Design review of a minibinder against a NUDIX hydrolase

The target is a NUDIX hydrolase from the Terrabacteria group.

Target sequence: MPPAIGPRLSSRALLFDADGRLVLIRRRRPGSPSYLTTPGGGQEAGETPQQAVARECAEELGASITVGEVVYVSYTAGDHPSVQRFYLARLDSIDPTTRTGHEFSEPWRGSYETVRVDSDDAEALATLRPSELVTVLTGYGPYLAEQAASLT

Starting binder sequence: MNLEQADKLAKEVQENLGGLNIIIKHIPPKKLIKVFYYFDELNEESKRGMKELKKILDDFVEEFLGNKEPYELDASLEKVDGEWIYRLSVKVI

The predicted pose of the binder on its target:
């Protein structure tokens, strides 16, 4: 079979809890300022984007989620093209003791802390990466939180 | 424009201009696509890249939006922190 050629695919969640807050990961690395990221990562072979983001949320947060529609996509051209998709999601349950991601077995990569922030609080979101999400959230955060609560 | 259409635009850009530093951002709730071409020098090579990128976006807009939906199409070029940025955007009104 010829090898598959295509962009690197990653899927991330704009994940809202029952109180309408955005659930994020604060990443801390030695010698660097901390920053916020969304839960998510690369797609594994045979996964849909929705399966990838659900798996990553279970691994990184110990979370069970319901995945909604895509709300932001970034395509990068080049020698190593990539597609990063951000999905609306609702937090159904969370138990941090069940986290299994590689980040938690490799402490030299820094630490990961689950945080909850108001989705329209630009100051609290100032270190969110990618920074383009802050613009989306300050314009539409409360609307997205309501849409997430309605997911079935 | 929908996710499938934006994927086709990105594929067309990669196939024709994949050697250039180009990023496409699609924001479905805002019905907005932004395209960014970054380069170091304003010369004949980067001018050709801007022209070819604009043509790809124009063809995309004509194929998928044309007379079907009202839209805004913008282009700008500026230098930020020593780097040139050619910005294109299309937004369905």
């Amino acid at each position: 079979m010829p090898p598959a050629i295509g962009p690197r695919l990653s899927s991330r969640a704009l994940l809202f809890d029952a109180d309408g807050r955005l659930v994020l990961i604060r990443r801390r690395r030695p010698g660097s300022p901390s920053y916020l990221t969304t839960p998510g990562g690369g797609q594994e072979a045979g996964e849909t984007p929705q399966q990838a983001v659900a798996r990553e949320c279970a691994e990184e947060l110990g979370a069970s989620i319901t995945v909604g529609e895509v709300v932001y996509v970034s395509y990068t051209a080049g020698d190593h093209p990539s597609v990063q998709r951000f999905y609306l999601a609702r937090l159904d349950s969370i138990d941090p003791t069940t986290r299994t991601g590689h980040e938690f077995s490799e402490p030299w990569r820094g630490s990961y802390e689950t945080v909850r922030v108001d989705s329209d609080d630009a100051e609290a979101l100032a270190t969110l990466r990618p920074s383009e999400l802050v613009t989306v959230l300050t314009g539409y955060g409360p609307y997205l939180a309501e849409q997430a609560a309605s997911l079935t | 424009m929908n996710l499938e259409q934006a994927d086709k635009l990105a594929k067309e850009v990669q196939e024709n201009l994949g050697g250039l530093n180009i990023i496409i951002k699609h924001i479905p709730p805002k019905k907005l696509i932004k395209v960014f071409y970054y380069f170091d020098e304003l010369n004949e090579e980067s001018k050709r890249g801007m022209k070819e990128l604009k043509k790809i976006l124009d063809d995309f807009v004509e194929e998928f939006l044309g007379n079907k939906e009202p839209y805004e199409l913008d282009a700008s070029l500026e230098k930020v922190d020593g780097e040139w940025i050619y910005r294109l955007s299309v937004k369905v009104i």

Nothing here is measured in a lab: structures and outcomes alike are computed predictions.

In the variant with D to I at position 7 and I to F at position 24, binding is predicted to be far weaker than in the baseline, meaning the best design so far, here the starting one. Binder D7, in the first helix, hydrogen bonds to target Y75 and forms a salt bridge with target R85. Binder I24, in the first strand, pairs with the backbone of Y75 and rests against that residue. The variant has no reliable placement on the target, so its contacts are unknown. Disturbing two neighbours of Y75 at once is a plausible cause.

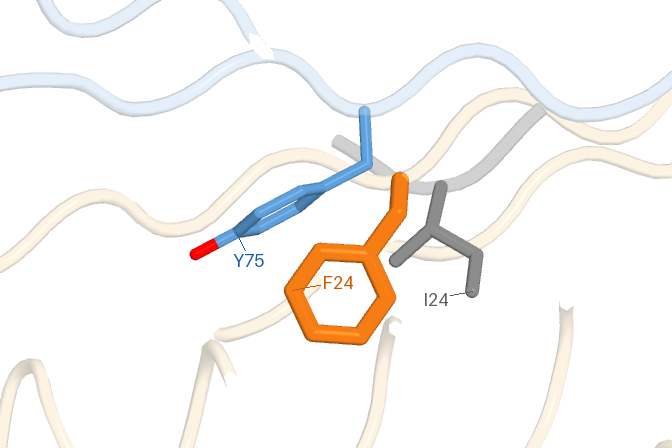
I to F at binder position 24 beside target Y75, with the old side chain gray, the new one orange and target residues blue. Here and below, any dashes link polar atoms that lie close in one sampled model; only those that persist from model to model count as bonds in the text.

Carrying G to T at position 18 and I to Y at position 24, the binder is expected to attach far less firmly. Binder G18 sits in a loop and makes a backbone hydrogen bond with target G78. No dependable complex emerges after the swaps. Threonine may resist a turn that glycine allows, or tyrosine may be too bulky beside target Y75.

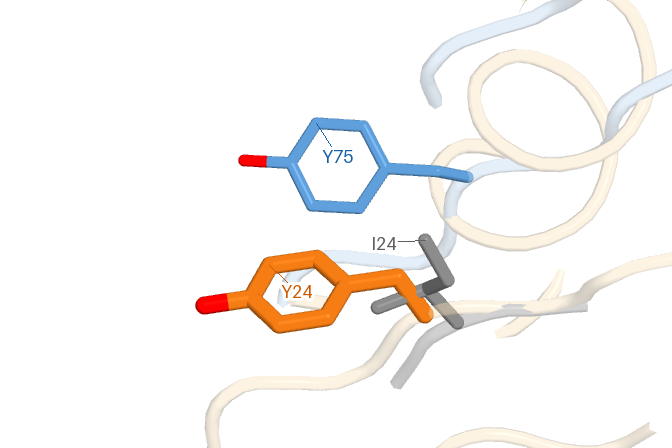
I to Y at position 24 near target Y75, with the variant laid onto the earlier design's pose.

Versus the baseline, I to P at position 23 with I to L at position 24 is predicted to bind far worse. Binder I23 only grazes target S74, Y75 and T76, but it lies between residues that pair with the target's backbone. The variant's placement is uncertain. Proline lacks an amide hydrogen and fits strands poorly, so it may distort this pairing, though the leucine could also contribute.

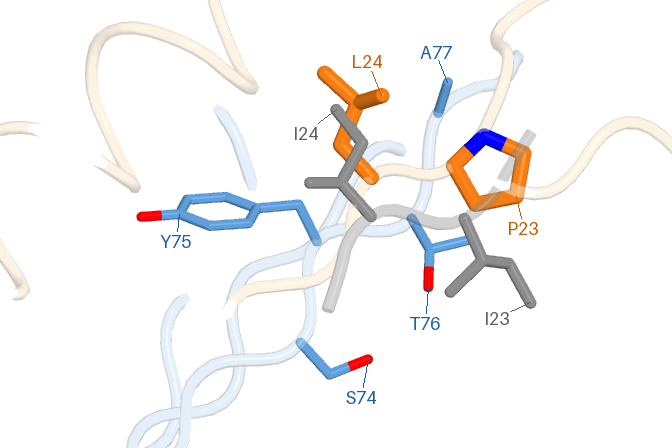
I to P at position 23 and I to L at position 24, overlaid on the earlier pose beside target S74, Y75, T76 and A77.

With I to L at position 22 and P to G at position 29, predicted affinity falls steeply. In the baseline, binder I22 pairs with the backbone of target A77, and binder P29, in the loop after the strand, leans on target V71. The variant again finds no convincing position. Leucine favors strands less than isoleucine does, and glycine loosens a loop, so either end of this segment may be unsettled.

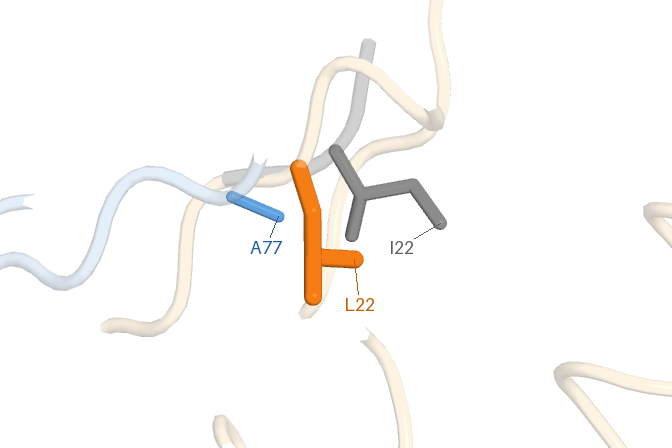
I to L at position 22, overlaid on the earlier pose beside target A77.

Our model estimates that P to R at position 28 with F to V at position 60 greatly diminishes binding. Binder P28 is a loop residue lying against target V71, while binder F60, in the second helix, has no lasting contact with the target. With no trustworthy complex to inspect, the cause could be the loss of a rigid loop contact, a less well packed binder fold, or both.

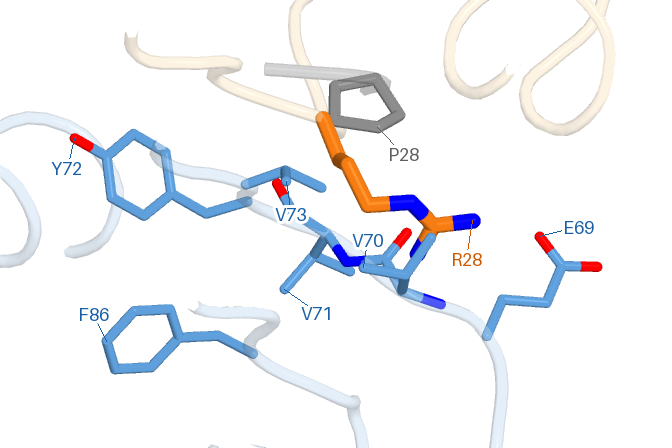
P to R at position 28, overlaid on the earlier pose near target V70, V71 and Y72.

In the variant with L to F at position 3, the modelled bond with the target is weaker than in the baseline. Both side chains reach target V70 from the first helix, but with phenylalanine, binder A6 no longer sits against target Y75. The larger ring may shift the helix out of its best fit. The starting design remains the baseline.

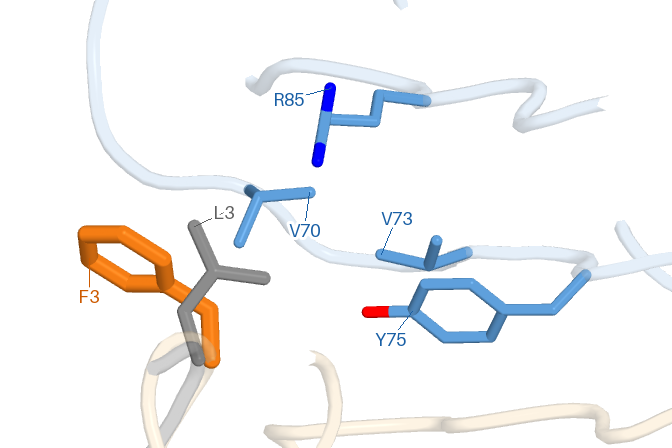
L to F at position 3 with target V70, V73, Y75 and R85.

Carrying H to Y at position 26, the binder is predicted to attach more firmly. This strand position keeps its backbone hydrogen bond with target V73, and the tyrosine now packs against that valine too. A larger, less polar ring probably covers the hydrophobic side chain better than histidine does. The swap is carried forward as the new baseline.

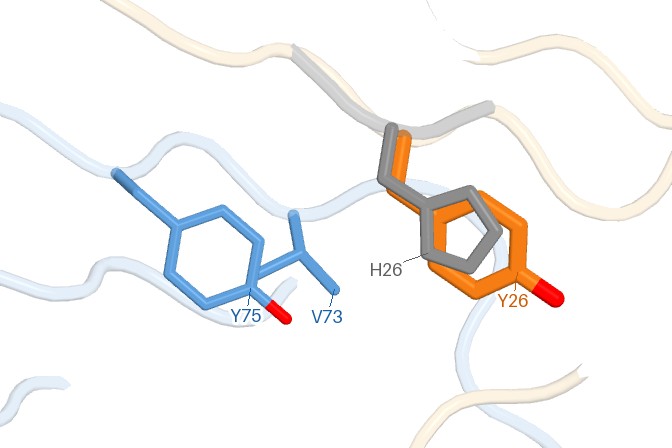
H to Y at position 26 with target V73 and Y75.

Versus this baseline, D to E at position 7 is expected to bind about equally well. The longer glutamate only brushes target Y75, giving up the hydrogen bonds to it and the salt bridge with target R85, and binder A6 also loses its contact with Y75. The contacts do not explain the unchanged outcome, but they warn against treating these polar bonds as essential. D7 stays.

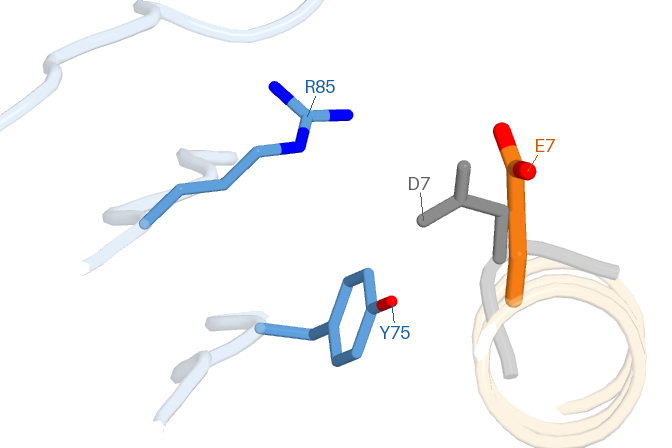
D to E at position 7 with target Y75 and R85.

With K to G at position 25 and P to G at position 28, affinity is predicted to decrease. Binder K25 lies against target Y72 and forms a salt bridge with target E132, and glycine keeps neither interaction. Position 28 trades packing against target V70 and V71 for a backbone hydrogen bond with V71. Nearby, binder P29 moves from target Y140 to Y143, and binder K30 loses its hydrogen bond to target T135. The new contacts apparently do not make up for two missing side chains and a more flexible backbone.

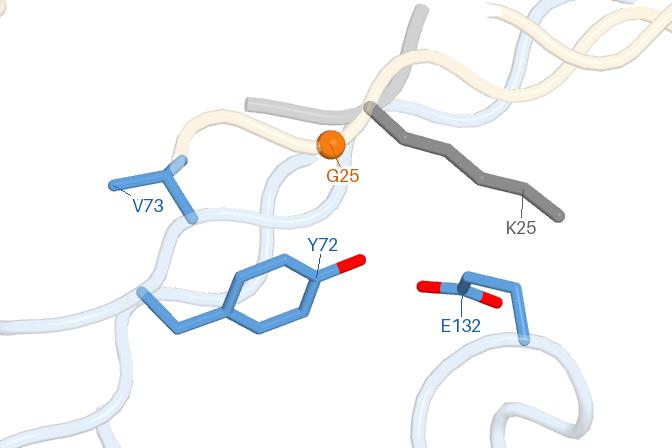
K to G at position 25 with target Y72, V73 and E132.

Our model estimates that A to E at position 10 with I to T at position 23 sharply reduces binding. Position 23 remains at the fringe of the interface. Helix position 10 still meets target Y75, but binder A6 loses its packing there and binder D7 its hydrogen bonds, while binder Q14 gains one. Similar losses were tolerated with glutamate at position 7, so the likelier cost is a larger, charged group pressed against the tyrosine. The threonine's share is not isolated.

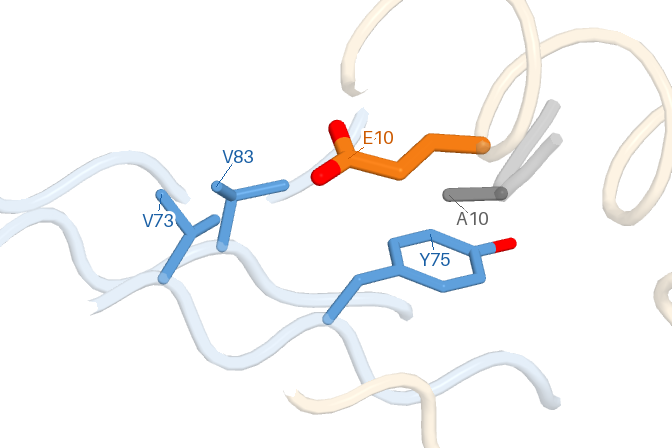
A to E at position 10 with target V73, Y75 and V83.

In the variant with Q to R at position 14, computed binding is about as strong as in the baseline. Binder Q14, in the first helix, touches target A77 and P81 and hydrogen bonds to the backbone of target G78. Arginine instead lies against target P7 and P81, while binder L20 picks up a backbone hydrogen bond with G78. The exchange appears roughly even and is not kept.

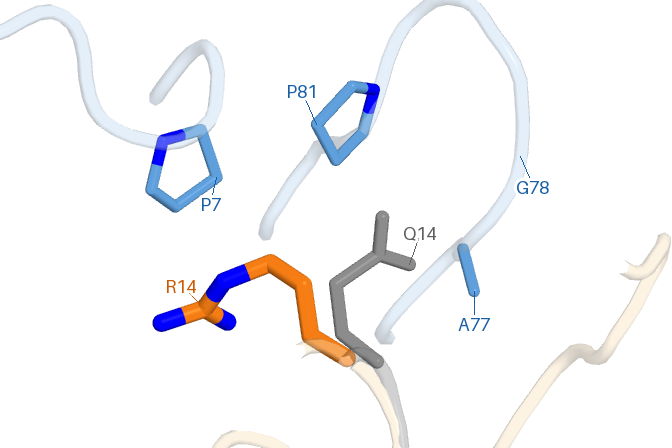
Q to R at position 14 with target P7, A77, G78 and P81.

Carrying I to V at position 23, the binder is expected to hold on with much the same firmness. Either residue makes only glancing contact with target S74, Y75 and T76. Valine retains the beta-branched shape that suits a strand, and the missing carbon seems to do little at the interface. The baseline keeps I23.

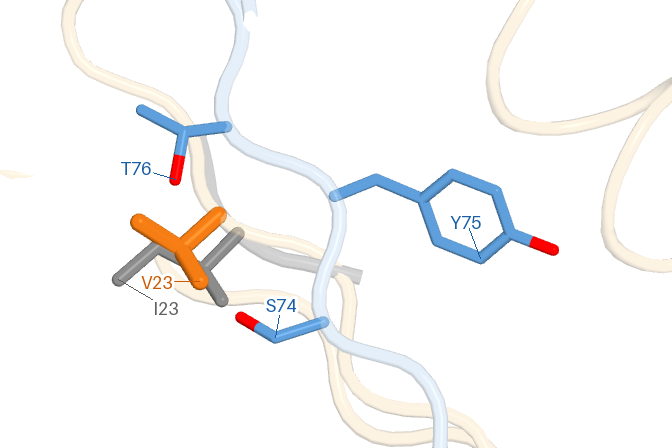
I to V at position 23 with target S74, Y75 and T76.

Versus the baseline, I to V at position 22 binds about as well in the prediction. The hydrogen bond with target A77 survives, as suits a bond made by the backbone. This strand position may need a beta-branched residue more than one of a particular size, which would also fit the earlier variant containing leucine. The swap is not adopted.

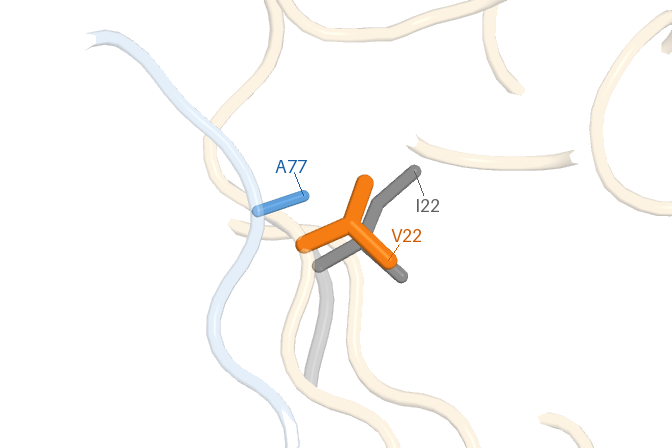
I to V at position 22 with target A77.

With Y to L at position 26 and K to V at position 30, expected affinity drops a long way. Leucine keeps the backbone bond and packing with target V73 and also reaches target Y75. Valine still touches target Y140 but cannot make the hydrogen bonds that binder K30 sends from its loop to the backbone of target T135 and T138. Binder D7, P28 and P29 each lose some packing, while L3 and I27 gain some. The missing lysine bonds are a plausible cause, but the loss of the aromatic ring may matter too.

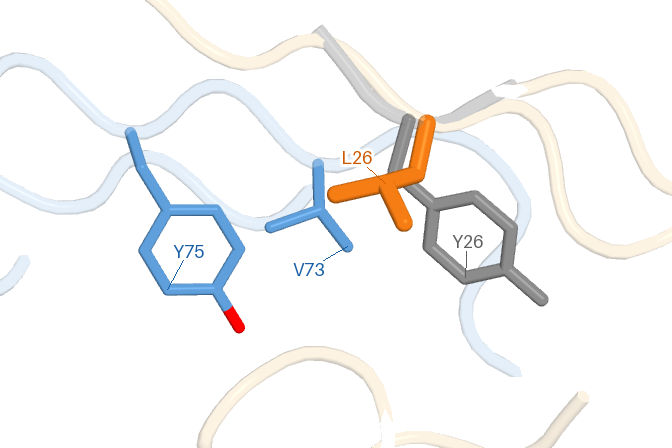
Y to L at position 26 with target V73 and Y75.

Our model estimates that P to I at position 29 with I to L at position 93 boosts binding. Where the proline touches target V71 and Y140, isoleucine settles against target Y140, Y143 and L144, a hydrophobic patch well suited to a branched nonpolar side chain. Binder K30 also gains packing against target T135. Position 93, at the binder's end, has no steady target contact in either form, so position 29 is the likelier source, although it is not tested alone. Both swaps enter the baseline.

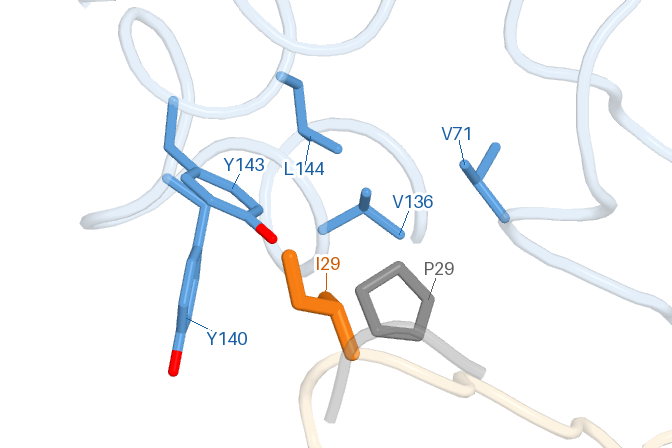
P to I at position 29 with target V71, V136, Y140, Y143 and L144.

In the variant with L to F at position 3 and I to V at position 27, the predicted bond is weaker than in the new baseline. Phenylalanine touches target V73 as well as V70, while the shorter strand residue at 27 keeps target Y72 but no longer reaches T135. Phenylalanine was already unfavorable alone and may account for the decline, despite its added contact.

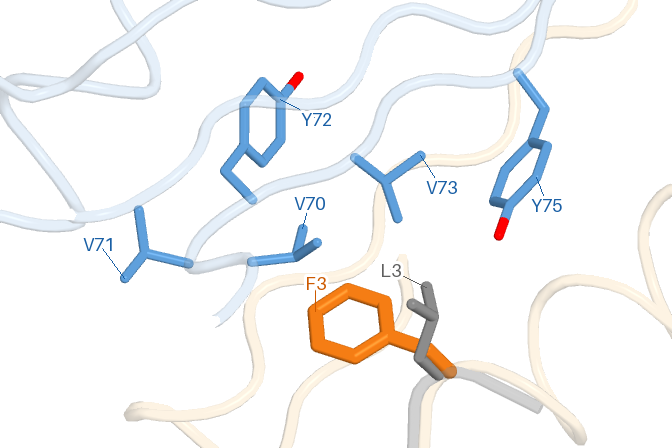
L to F at position 3 with target V70, V71, Y72, V73 and Y75.

Carrying I to T at position 27, the binder is predicted to attach about as firmly. Threonine gives up the packing against target Y72 and T135 and only skims V71, Y72 and V136. Binder I29 loses target L144, and binder K30 exchanges its bonds to the backbone of target T135 and T138 for another hydrogen bond to T135. The contacts do not show why this costs so little. I27 is retained.

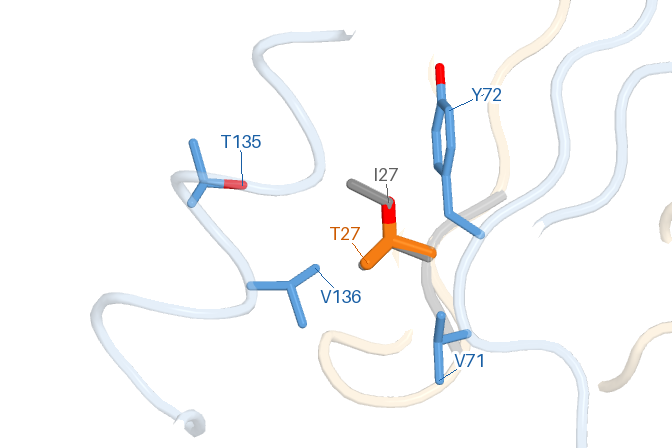
I to T at position 27 with target V71, Y72, T135 and V136.

Versus the baseline, A to S at position 6 with Q to M at position 14 is modelled to bind about equally well. In the first helix, serine stays against target Y75 and adds a hydrogen bond to it. Methionine keeps target A77 but loses P81 and the bond to G78, whose backbone pairs with binder L20 instead. The swaps may each be neutral or may offset one another, and neither is kept.

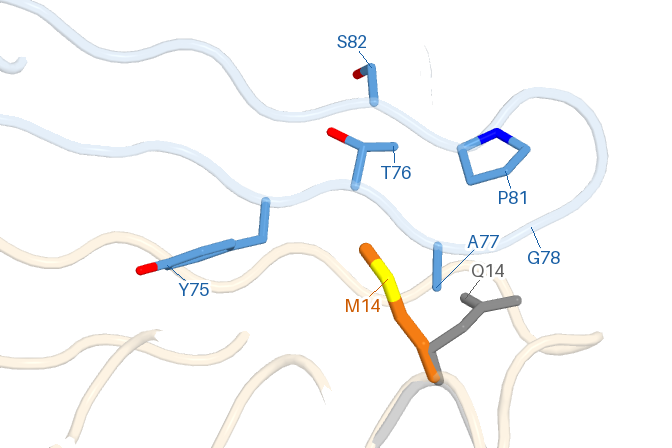
Q to M at position 14 with target A77, G78, P81 and their neighbours.

The best design overall carries H to Y at position 26, P to I at position 29 and I to L at position 93. It is predicted to bind better than the start, and its interface is modelled with confidence.

Final binder sequence: MNLEQADKLAKEVQENLGGLNIIIKYIPIKKLIKVFYYFDELNEESKRGMKELKKILDDFVEEFLGNKEPYELDASLEKVDGEWIYRLSVKVL

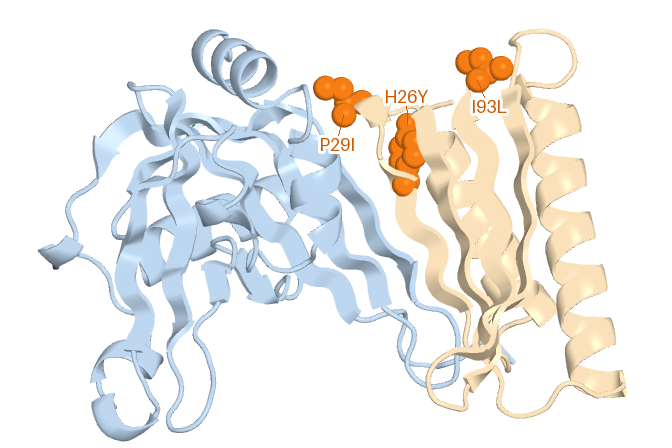
The whole final complex, with the target pale blue, the binder pale orange and side chains that differ from the start as orange spheres.

The predictions favor a binder strand that pairs through positions 22, 24 and 26 with the backbone of target A77, Y75 and V73. Isoleucine or valine serves at 22 and 23, and tyrosine is preferred to histidine at 26. Isoleucine is the safest choice at 24, since every replacement fares badly, although always alongside another swap. Around this pairing, the favored design has binder K25 against target Y72 and E132, P28 on target V71, a branched hydrophobic residue at 29 on target Y140, Y143 and L144, and K30 reaching the backbone of target T135 and T138. Its helix offers leucine at 3 to target V70 and a small alanine at 10 to target Y75.

Binder positions 6, 7, 14 and 27 accept some change with no predicted gain. The predictions argue against phenylalanine at 3 and, on the less direct evidence of paired swaps, against glutamate at 10, proline within the strand, glycine at 25, 28 or 29, arginine at 28, and the loss of binder G18, K30 or F60.